Antibody Fv design against a bacterial DUF503 domain-containing protein

The target is a bacterial DUF503 domain-containing protein: MVVAVLELTLTFYAESLKDKRSVVKRVLSRARSEFNVSAAEVDELDNPGGAVVAFSSVGSDRRYLEGQIMKLEEFVDRLEIAEIVDAHRELLNL

The starting Fv, numbered sequentially along each chain, is: VH: QVQLQQPGAELVKPGASVKLSCKASGYTFTDYDMHWVKQRPGRGLEWIGRIIPKLDLTKYNEKFKSKATLTVDKPSSTAYMQLSSLTSEDSAVYYCARGGRNNINALGYWGQGTTVTVSS VL: QAVVTQESALTTSPGETVTLTCRSSTGDLTEDHPVNWVQEKPDHLFTGLIGGDNERFPGVPARFSGSLIGNKAALTITGAQTEDEAIYFCALKHEKQKVFGGGTKLTVL

Predicted structure:
């Protein structure tokens, strides 16, 4: 069993945590709509100007999962909802 | 009102470098990205790159990676683009344009452009 | 590199509705491909018109609207005016870089 993880560090402008949550929800919602992934904000929860979001999926084919998270990162970047300032990718054999 | 002020013209010699300025006013400079664009007659618009002033973080068009260097001076709310090893291919009008905080509303406000002429 | 294609030139008359299009060589444009629209008037006067969410920038007249039509992005001017004579560029992101279209020269006679 292979688990793929993509962690993205995002920056954006928001005047309040409410504005930030709207930005983050759009990123997560768009990603879930295009990809079969679990998605959540996982760090920087109290930072109005940034967030860390993570995505995961499970499968048996390592190459497929690597391709999926590469396409997911490009998709999030292409949306232009937030700026990706760091990306961490991991594939785990369990 | 958002304004991006650029000098009108620069005359430079081949092989030299030039540093173009873009002074921003009417908004919080560190809340928005700054983009740079090249225009030559008959060649349309070329995106050179952008800088995130808050993070001092740059991204370049691959074509311009060895030609352009983007920097900012936060206290003066000024963005800079240095062009190196100038040739006649670098003669163009260069614009700064304000990006969006999250990029989706980018390119709303433009400077008037600096005309760079490279001549011997 | 992606090629972004626009009509070279269009002619319209005051009061008419005109639609400018923008397409990508790499595939169909969808809701997941934000497109910006920019106007160039004489003496290098650039103004942003439409953001990637198809919303007008502040101060842009209501006659300008952005949309998707089939596989292309579109800028529609509903009731064109003589001051709308300009060059119109679209811009989109491909492989982490902004790419401009070639521009459409709109003539209003």
């Amino acid at each position: 069993m292979v688990v793929a993880v993509l962690e993205l560090t995002l920056t954006f402008y928001a005047e309040s945590l409410k504005d930030k949550r709207s930005v983050v929800k759009r990123v997560l919602s768009r990603a879930r709509s295009e990809f079969n992934v679990s998605a959540a904000e996982v760090d920087e929860l109290d930072n109005p100007g940034g967030a860390v979001v993570a995505f995961s999926s499970v499968g048996s084919d390592r190459r497929y999962l690597e391709g999926q998270i590469m396409k997911l990162e490009e998709f999030v970047d292409r949306l232009e909802i937030a700026e990706i300032v760091d990306a961490h990718r991991e594939l785990l054999n369990l | 009102q958002v304004q991006l002020q650029q000098p009108g013209a620069e005359l430079v010699k081949p092989g030299a470098s030039v540093k173009l300025s873009c002074k921003a006013s009417g908004y919080t400079f560190t809340d928005y990205d700054m983009h740079w664009v090249k225009q030559r007659p008959g060649r349309g618009l070329e995106w050179i790159g952008r800088i995130i002033p808050k993070l001092d973080l740059t991204k370049y068009n691959e074509k311009f990676k060895s030609k352009a260097t983007l920097t900012v001076d936060k206290p003066s709310s000024t963005a800079y683009m240095q062009l190196s090893s100038l040739t006649s291919e670098d003669s163009a009008v260069y614009y700064c344009a304000r990006g969006g905080r999250n990029n989706i509303n980018a390119l709303g406000y433009w400077g008037q452009g600096t005309t760079v002429t490279v001549s011997s | 590199q992606a090629v972004v294609t626009q009509e070279s030139a269009l002619t319209t008359s005051p009061g008419e509705t005109v639609t400018l299009t923008c397409r990508s060589s790499t595939g169909d444009l969808t809701e997941d491909h934000p497109v910006n629209w920019v106007q160039e008037k004489p003496d290098h006067l650039f103004t942003g018109l439409i953001g990637g969410d198809n919303e007008r920038f502040p101060g842009v007249p209501a006659r300008f609207s952005g949309s998707l039509i089939g596989n292309k992005a579109a800028l529609t001017i509903t009731g064109a005016q003589t001051e709308d004579e300009a060059i119109y560029f679209c811009a989109l992101k491909h492989e982490k870089q902004k790419v401009f279209g070639g521009g459409t020269k709109l003539t209003v006679l």

All structures and binding outcomes here are computed predictions, not measurements.

Trial 1 makes the heavy-chain change R101V and is predicted to bind about as well as the starting design, which remains the template, the best design so far. Valine in this CDR-H3 position lies against target Y13 as arginine does, suggesting that this contact needs no positive charge.

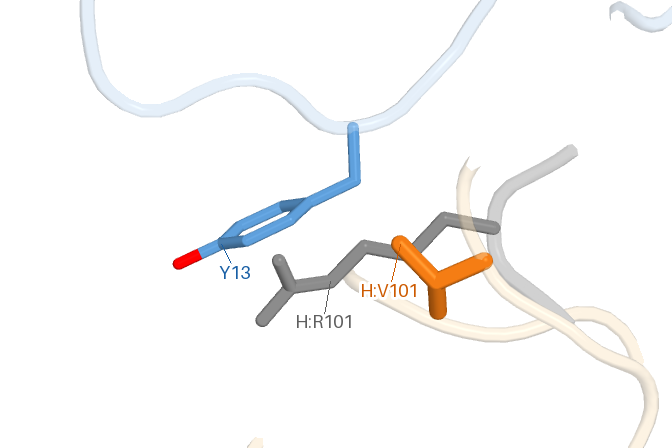
Heavy-chain R101V beside target Y13, with the old side chain gray, the new one orange and the target blue. Each close-up shows one of several predicted models, with close polar atoms joined by dashes; the text counts only contacts that most of the models share.

Trial 2 combines heavy-chain D31N and R101G with light-chain K93N, and is predicted to bind far worse. In the template, heavy-chain D31 and R101 touch target Y13, while light-chain K93 forms a salt bridge with target D77. The variant cannot be placed reliably, so lost packing and charge pairing are only plausible causes.

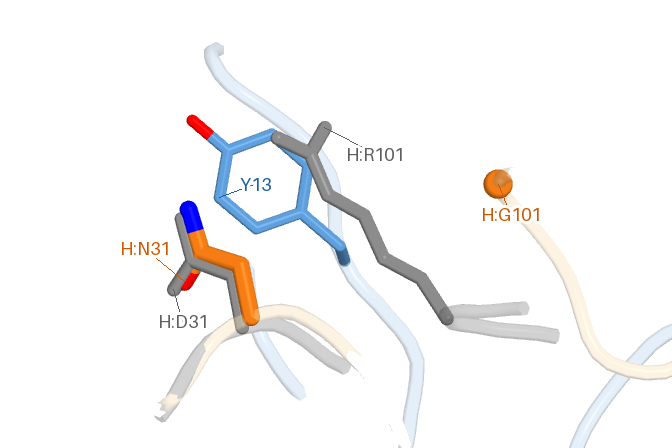
Heavy-chain R101G and D31N near target Y13, overlaid on the template's pose.

Trial 3, heavy-chain D31I, is computed to be neutral. Isoleucine keeps this CDR-H1 position against target Y13, so the acid seems dispensable. Elsewhere, light-chain E95 loses its backbone hydrogen bond to target E74. The template stays.

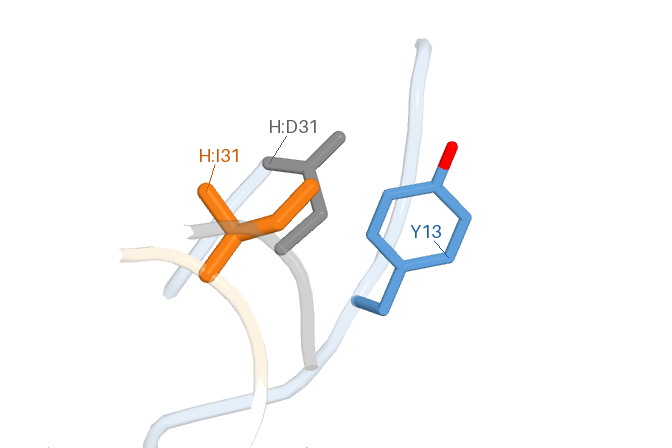
Heavy-chain D31I beside target Y13.

In trial 4, light-chain D32E, P34I and K96G are predicted to destabilize the complex greatly. The template's light-chain D32 pairs with target R30 and rests on F75 and L79, light-chain P34 also meets L79, and light-chain K96 pairs with target E73. No trustworthy structure emerges, but larger residues may fit CDR-L1 poorly, and glycine cannot make a salt bridge.

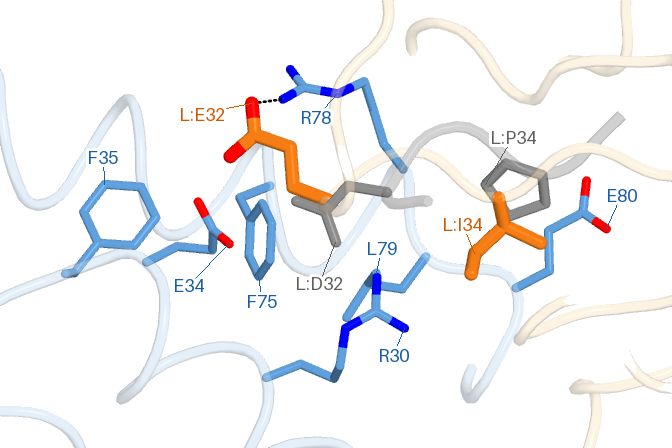
Light-chain D32E and P34I with target R30, E34, F75 and L79.

Trial 5 tries heavy-chain R101F, and predicted binding is essentially unchanged. The ring extends the contact from target Y13 to T11 and F12, while heavy-chain I104 loses its main-chain hydrogen bond with target E80. These effects may cancel, and the change is not kept.

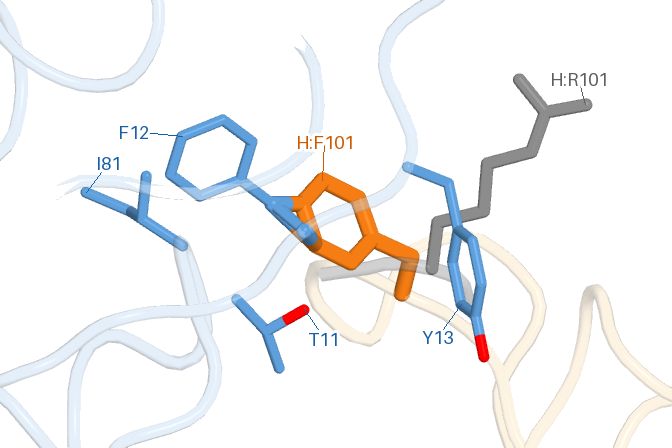
Heavy-chain R101F with target T11, F12 and Y13.

Trial 6 introduces heavy-chain R50Y and K59Q with light-chain D32K, a set that is inferior by the score. Heavy-chain R50 and K59 form salt bridges with target E83 in the template, as light-chain D32 does with target R30. The new binding mode is uncertain, but removing positive charge near E83 and adding it near R30 probably spoils the electrostatic match.

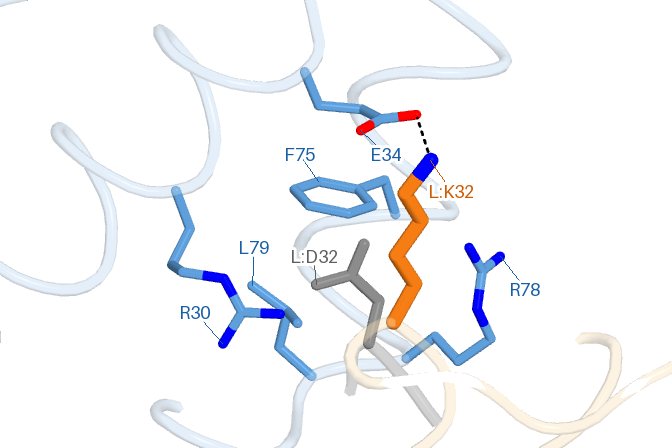
Light-chain D32K with target R30, E34, F75 and L79.

Trial 7, heavy-chain L55F, is level with the template by the score and is not adopted. Leucine and phenylalanine both sit against target T11 from CDR-H2, and the larger side chain finds no additional partner.

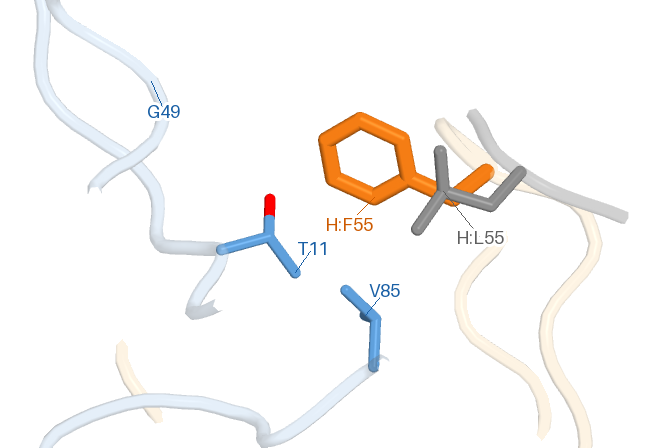
Heavy-chain L55F with target T11, G49 and V85.

Trial 8 combines heavy-chain Y32H and I104P with light-chain D53E, and is predicted to bind better. Light-chain D53 in CDR-L2 has no stable partner, whereas glutamate, one methylene longer, reaches salt bridges with target R26 and R30. Heavy-chain P104 gives up isoleucine's main-chain hydrogen bond with target E80 and settles against E83, while heavy-chain H32 only grazes target Y13.

Heavy-chain N105 also gains a hydrogen bond to target E83, although the salt bridges from heavy-chain K59 to E83 and light-chain K98 to target E80 disappear. The glutamate's reach is an attractive explanation, but no change is tested alone. All three enter the template.

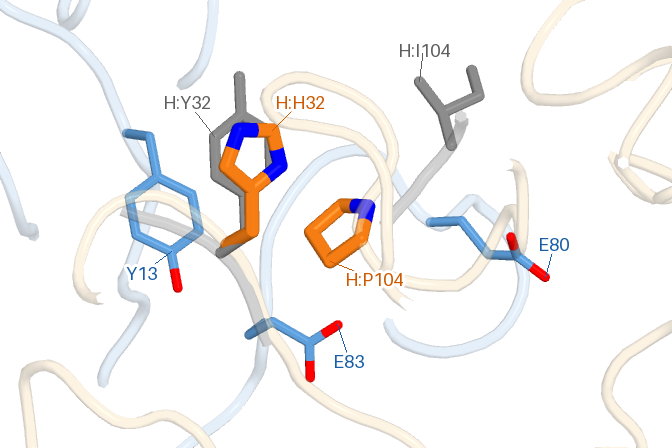
Heavy-chain I104P and Y32H with target Y13, E80 and E83, the two binders superimposed.

In trial 9, heavy-chain D33P and I52L with light-chain D32H are computed to be unfavorable. Proline loses the aspartate's hydrogen bond to target Y13, while leucine preserves packing against target E83. Histidine hydrogen-bonds to target E34, removing a like-charge pairing, but forfeits the salt bridge with R30. That loss or proline's backbone constraint may be responsible.

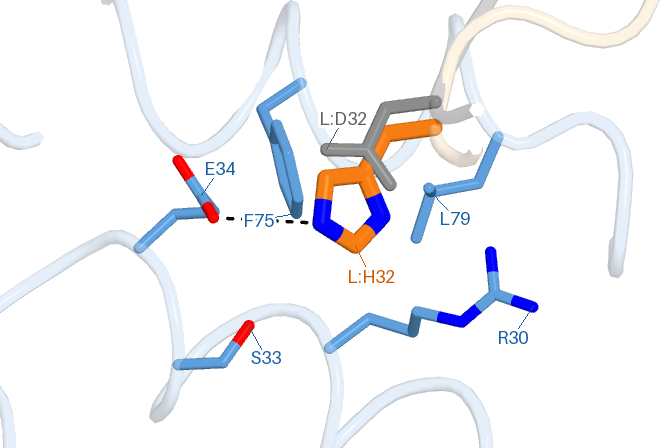
Light-chain D32H with target R30, E34, F75 and L79.

Trial 10 makes heavy-chain D33N alone, with no appreciable shift in predicted binding. Aspartate hydrogen-bonds to target Y13 but lies near the acidic E83, and asparagine bonds to E83 instead, apparently an even trade. Heavy-chain R101 and light-chain K96 lose backbone hydrogen bonds to the target here just as in trial 9, so those losses alone are unlikely to explain that result. The template keeps aspartate.

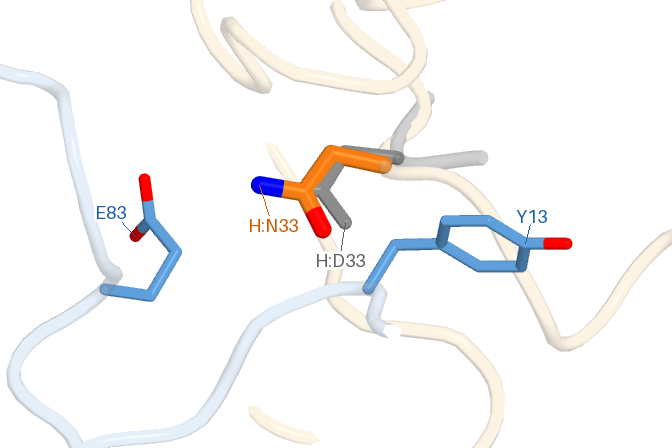
Heavy-chain D33N with target Y13 and E83.

Trial 11 joins heavy-chain K59H and R101W to light-chain P34K and is far inferior by the score. In the current template, heavy-chain K59 pairs with target D77, heavy-chain R101 pairs with target E15, and light-chain P34 lies against target L79 and E80. Losing those charge pairs or the compact proline could matter, but the variant's placement is too uncertain to tell.

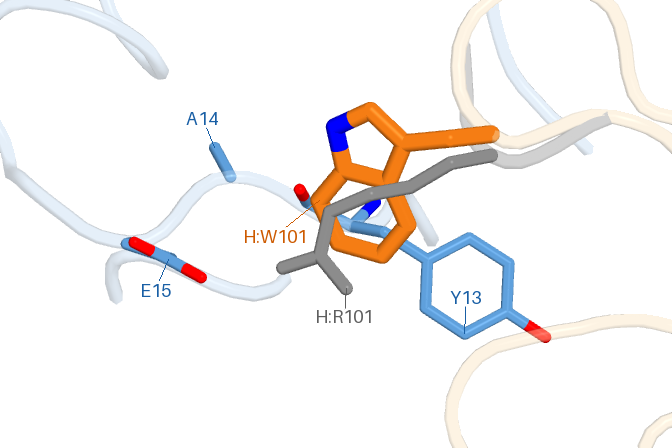
Heavy-chain R101W near target Y13, A14 and E15, overlaid on the template's pose.

Trial 12, heavy-chain D31E, I52T and N102S, is predicted to bind much worse. Heavy-chain I52 leans on target E83, while heavy-chain D31 and N102 make only glancing contact. A smaller, polar threonine might weaken the packing, but with no dependable structure, the contacts do not explain so large a drop.

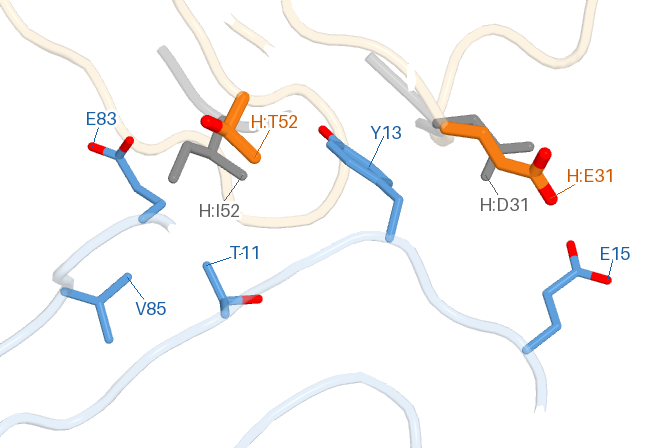
Heavy-chain I52T and D31E with target T11, Y13, E83 and V85.

In trial 13, heavy-chain T30L and L55P with light-chain P34M are computed to be strongly unfavorable. In the template, heavy-chain T30 brushes target Y13, heavy-chain L55 covers target T11, and light-chain P34 meets target L79 and E80. The variant's orientation is unresolved. Adding a proline to one loop and removing one from another may reshape both.

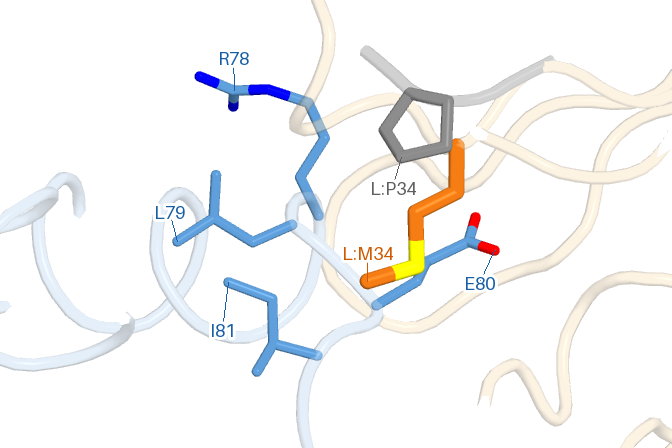
Light-chain P34M near target R78, L79 and E80, overlaid on the template's pose.

Trial 14 repeats heavy-chain L55F on the current template and is predicted to destabilize the complex. Contact with target T11 persists, but heavy-chain P104 leaves target E83 and heavy-chain R101 loses its hydrogen bond to the target Y13 backbone. New contacts from heavy-chain D33 to Y13 and heavy-chain K59 to E83 apparently do not compensate. Since this change is neutral in trial 7, tolerance for the ring seems to depend on the surrounding loops.

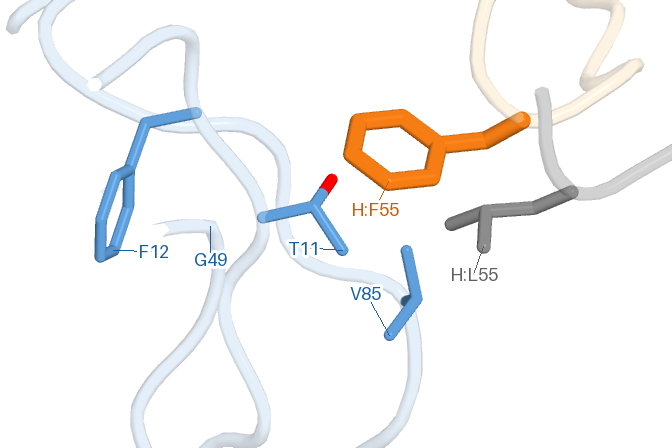
Heavy-chain L55F with target T11, F12 and V85.

Trial 15 makes heavy-chain D31V, D33K and R101V, and predicted binding is far worse. The template's heavy-chain D31 skims target Y13, heavy-chain D33 hydrogen-bonds to it, and heavy-chain R101 engages both Y13 and target E15. No reliable complex is obtained. Although R101V is neutral in trial 1, it now removes a salt bridge, and the charge reversal at heavy-chain 33 may also contribute.

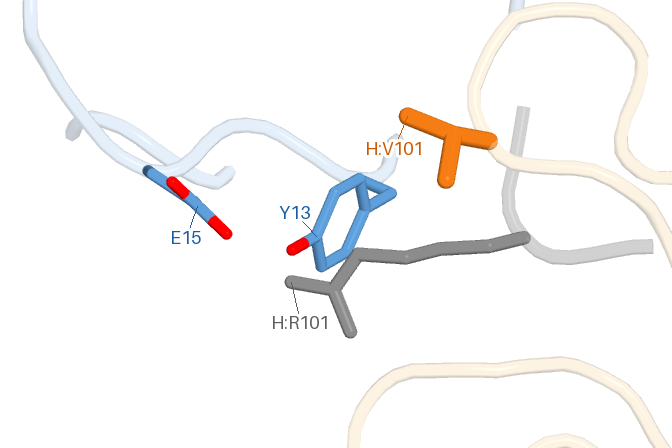
Heavy-chain R101V with target Y13 and E15.

Trial 16, light-chain K96Y, is predicted to bind far better. This CDR-L3 lysine forms a salt bridge with target E73 but also sits near the positive target R89. Tyrosine hydrogen-bonds to E73, keeps the packing against E73 and D77, reaches target I84 and makes a backbone hydrogen bond to D77. Relief of repulsion and broader packing probably explain the gain, which comes despite heavy-chain N105 losing its bond to target E83. The change joins the template.

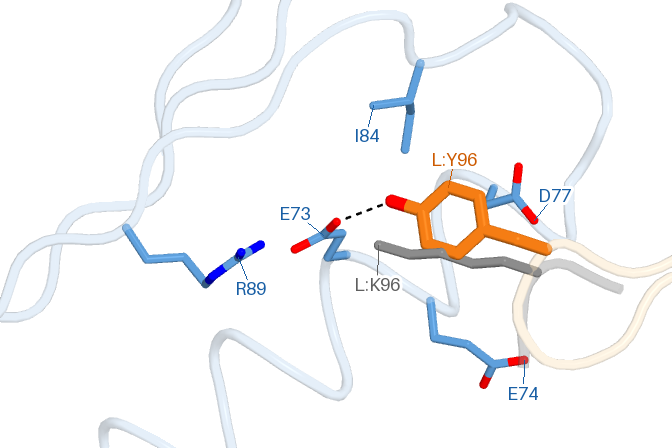
Light-chain K96Y with target E73, D77, I84 and R89.

Trial 17 tries light-chain L92H, which is computed to be unfavorable. Either residue has only marginal contact with target E80, and heavy-chain N105 regains its hydrogen bond to target E83. The contacts do not account for the decline.

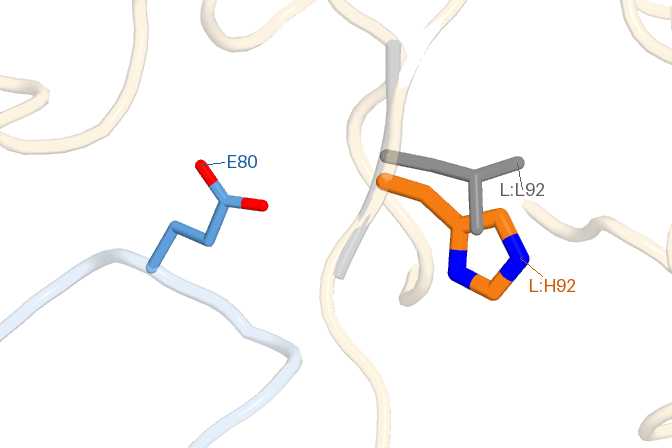
Light-chain L92H beside target E80.

In trial 18, heavy-chain D31E, H32F and I52P are predicted to destabilize the complex severely. All three positions touch the target only lightly in the template, around Y13, and the variant has no well-defined placement. Proline may distort CDR-H2, but its effect cannot be separated from the others.

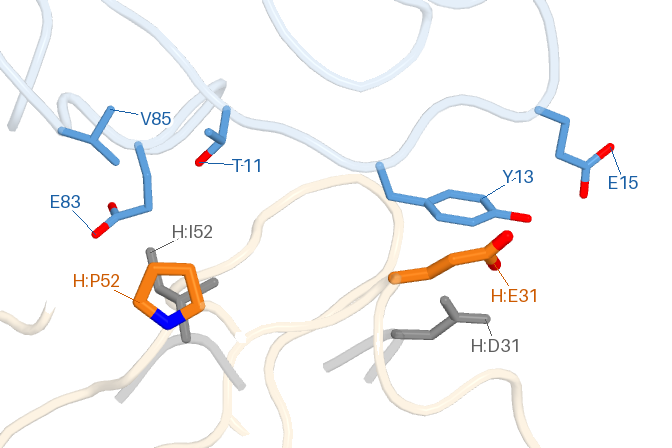
Heavy-chain I52P and D31E with target T11, Y13, E83 and V85.

The best design is the template from trial 16, carrying heavy-chain Y32H and I104P and light-chain D53E and K96Y. It has a confidently modelled interface and is predicted to bind far better than the start.

Its sequence is: VH: QVQLQQPGAELVKPGASVKLSCKASGYTFTDHDMHWVKQRPGRGLEWIGRIIPKLDLTKYNEKFKSKATLTVDKPSSTAYMQLSSLTSEDSAVYYCARGGRNNPNALGYWGQGTTVTVSS VL: QAVVTQESALTTSPGETVTLTCRSSTGDLTEDHPVNWVQEKPDHLFTGLIGGENERFPGVPARFSGSLIGNKAALTITGAQTEDEAIYFCALKHEYQKVFGGGTKLTVL

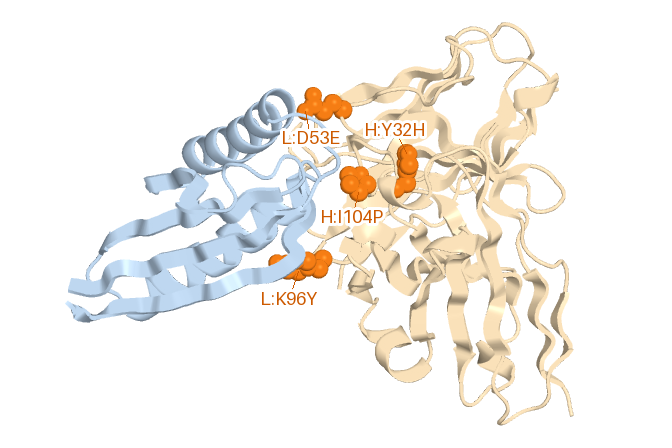
The whole final complex, with the target pale blue, the binder pale orange and side chains that differ from the start as orange spheres.

The predictions favor a binder that matches the target's charges locally and packs between them. The clearest preference is tyrosine at light-chain 96, an uncharged ring that bonds to target E73 and reaches I84 without repelling R89. Acids at light-chain 32 and 53 suit the basic helical patch at target R26 and R30, although glutamate at 53 is supported only together with heavy-chain H32 and P104. Basic side chains face the target's acids: heavy-chain R50 at E83, light-chain K93 at D77 and heavy-chain R101 at E15. None of these pairings is tested in isolation.

Nonpolar contact in the favored design comes from light-chain P34 on target L79 and from heavy-chain L55 and L57 on the target's strand residues T11 and V85. More hydrophobic side chains near target Y13 bring no predicted gain. The predictions argue against phenylalanine at heavy-chain 55 and histidine at light-chain 92. They also disfavor every combination tried that replaces light-chain D32, light-chain P34 or heavy-chain I52, or puts proline into CDR-H1 or CDR-H2, though the cost of each individual change is unknown.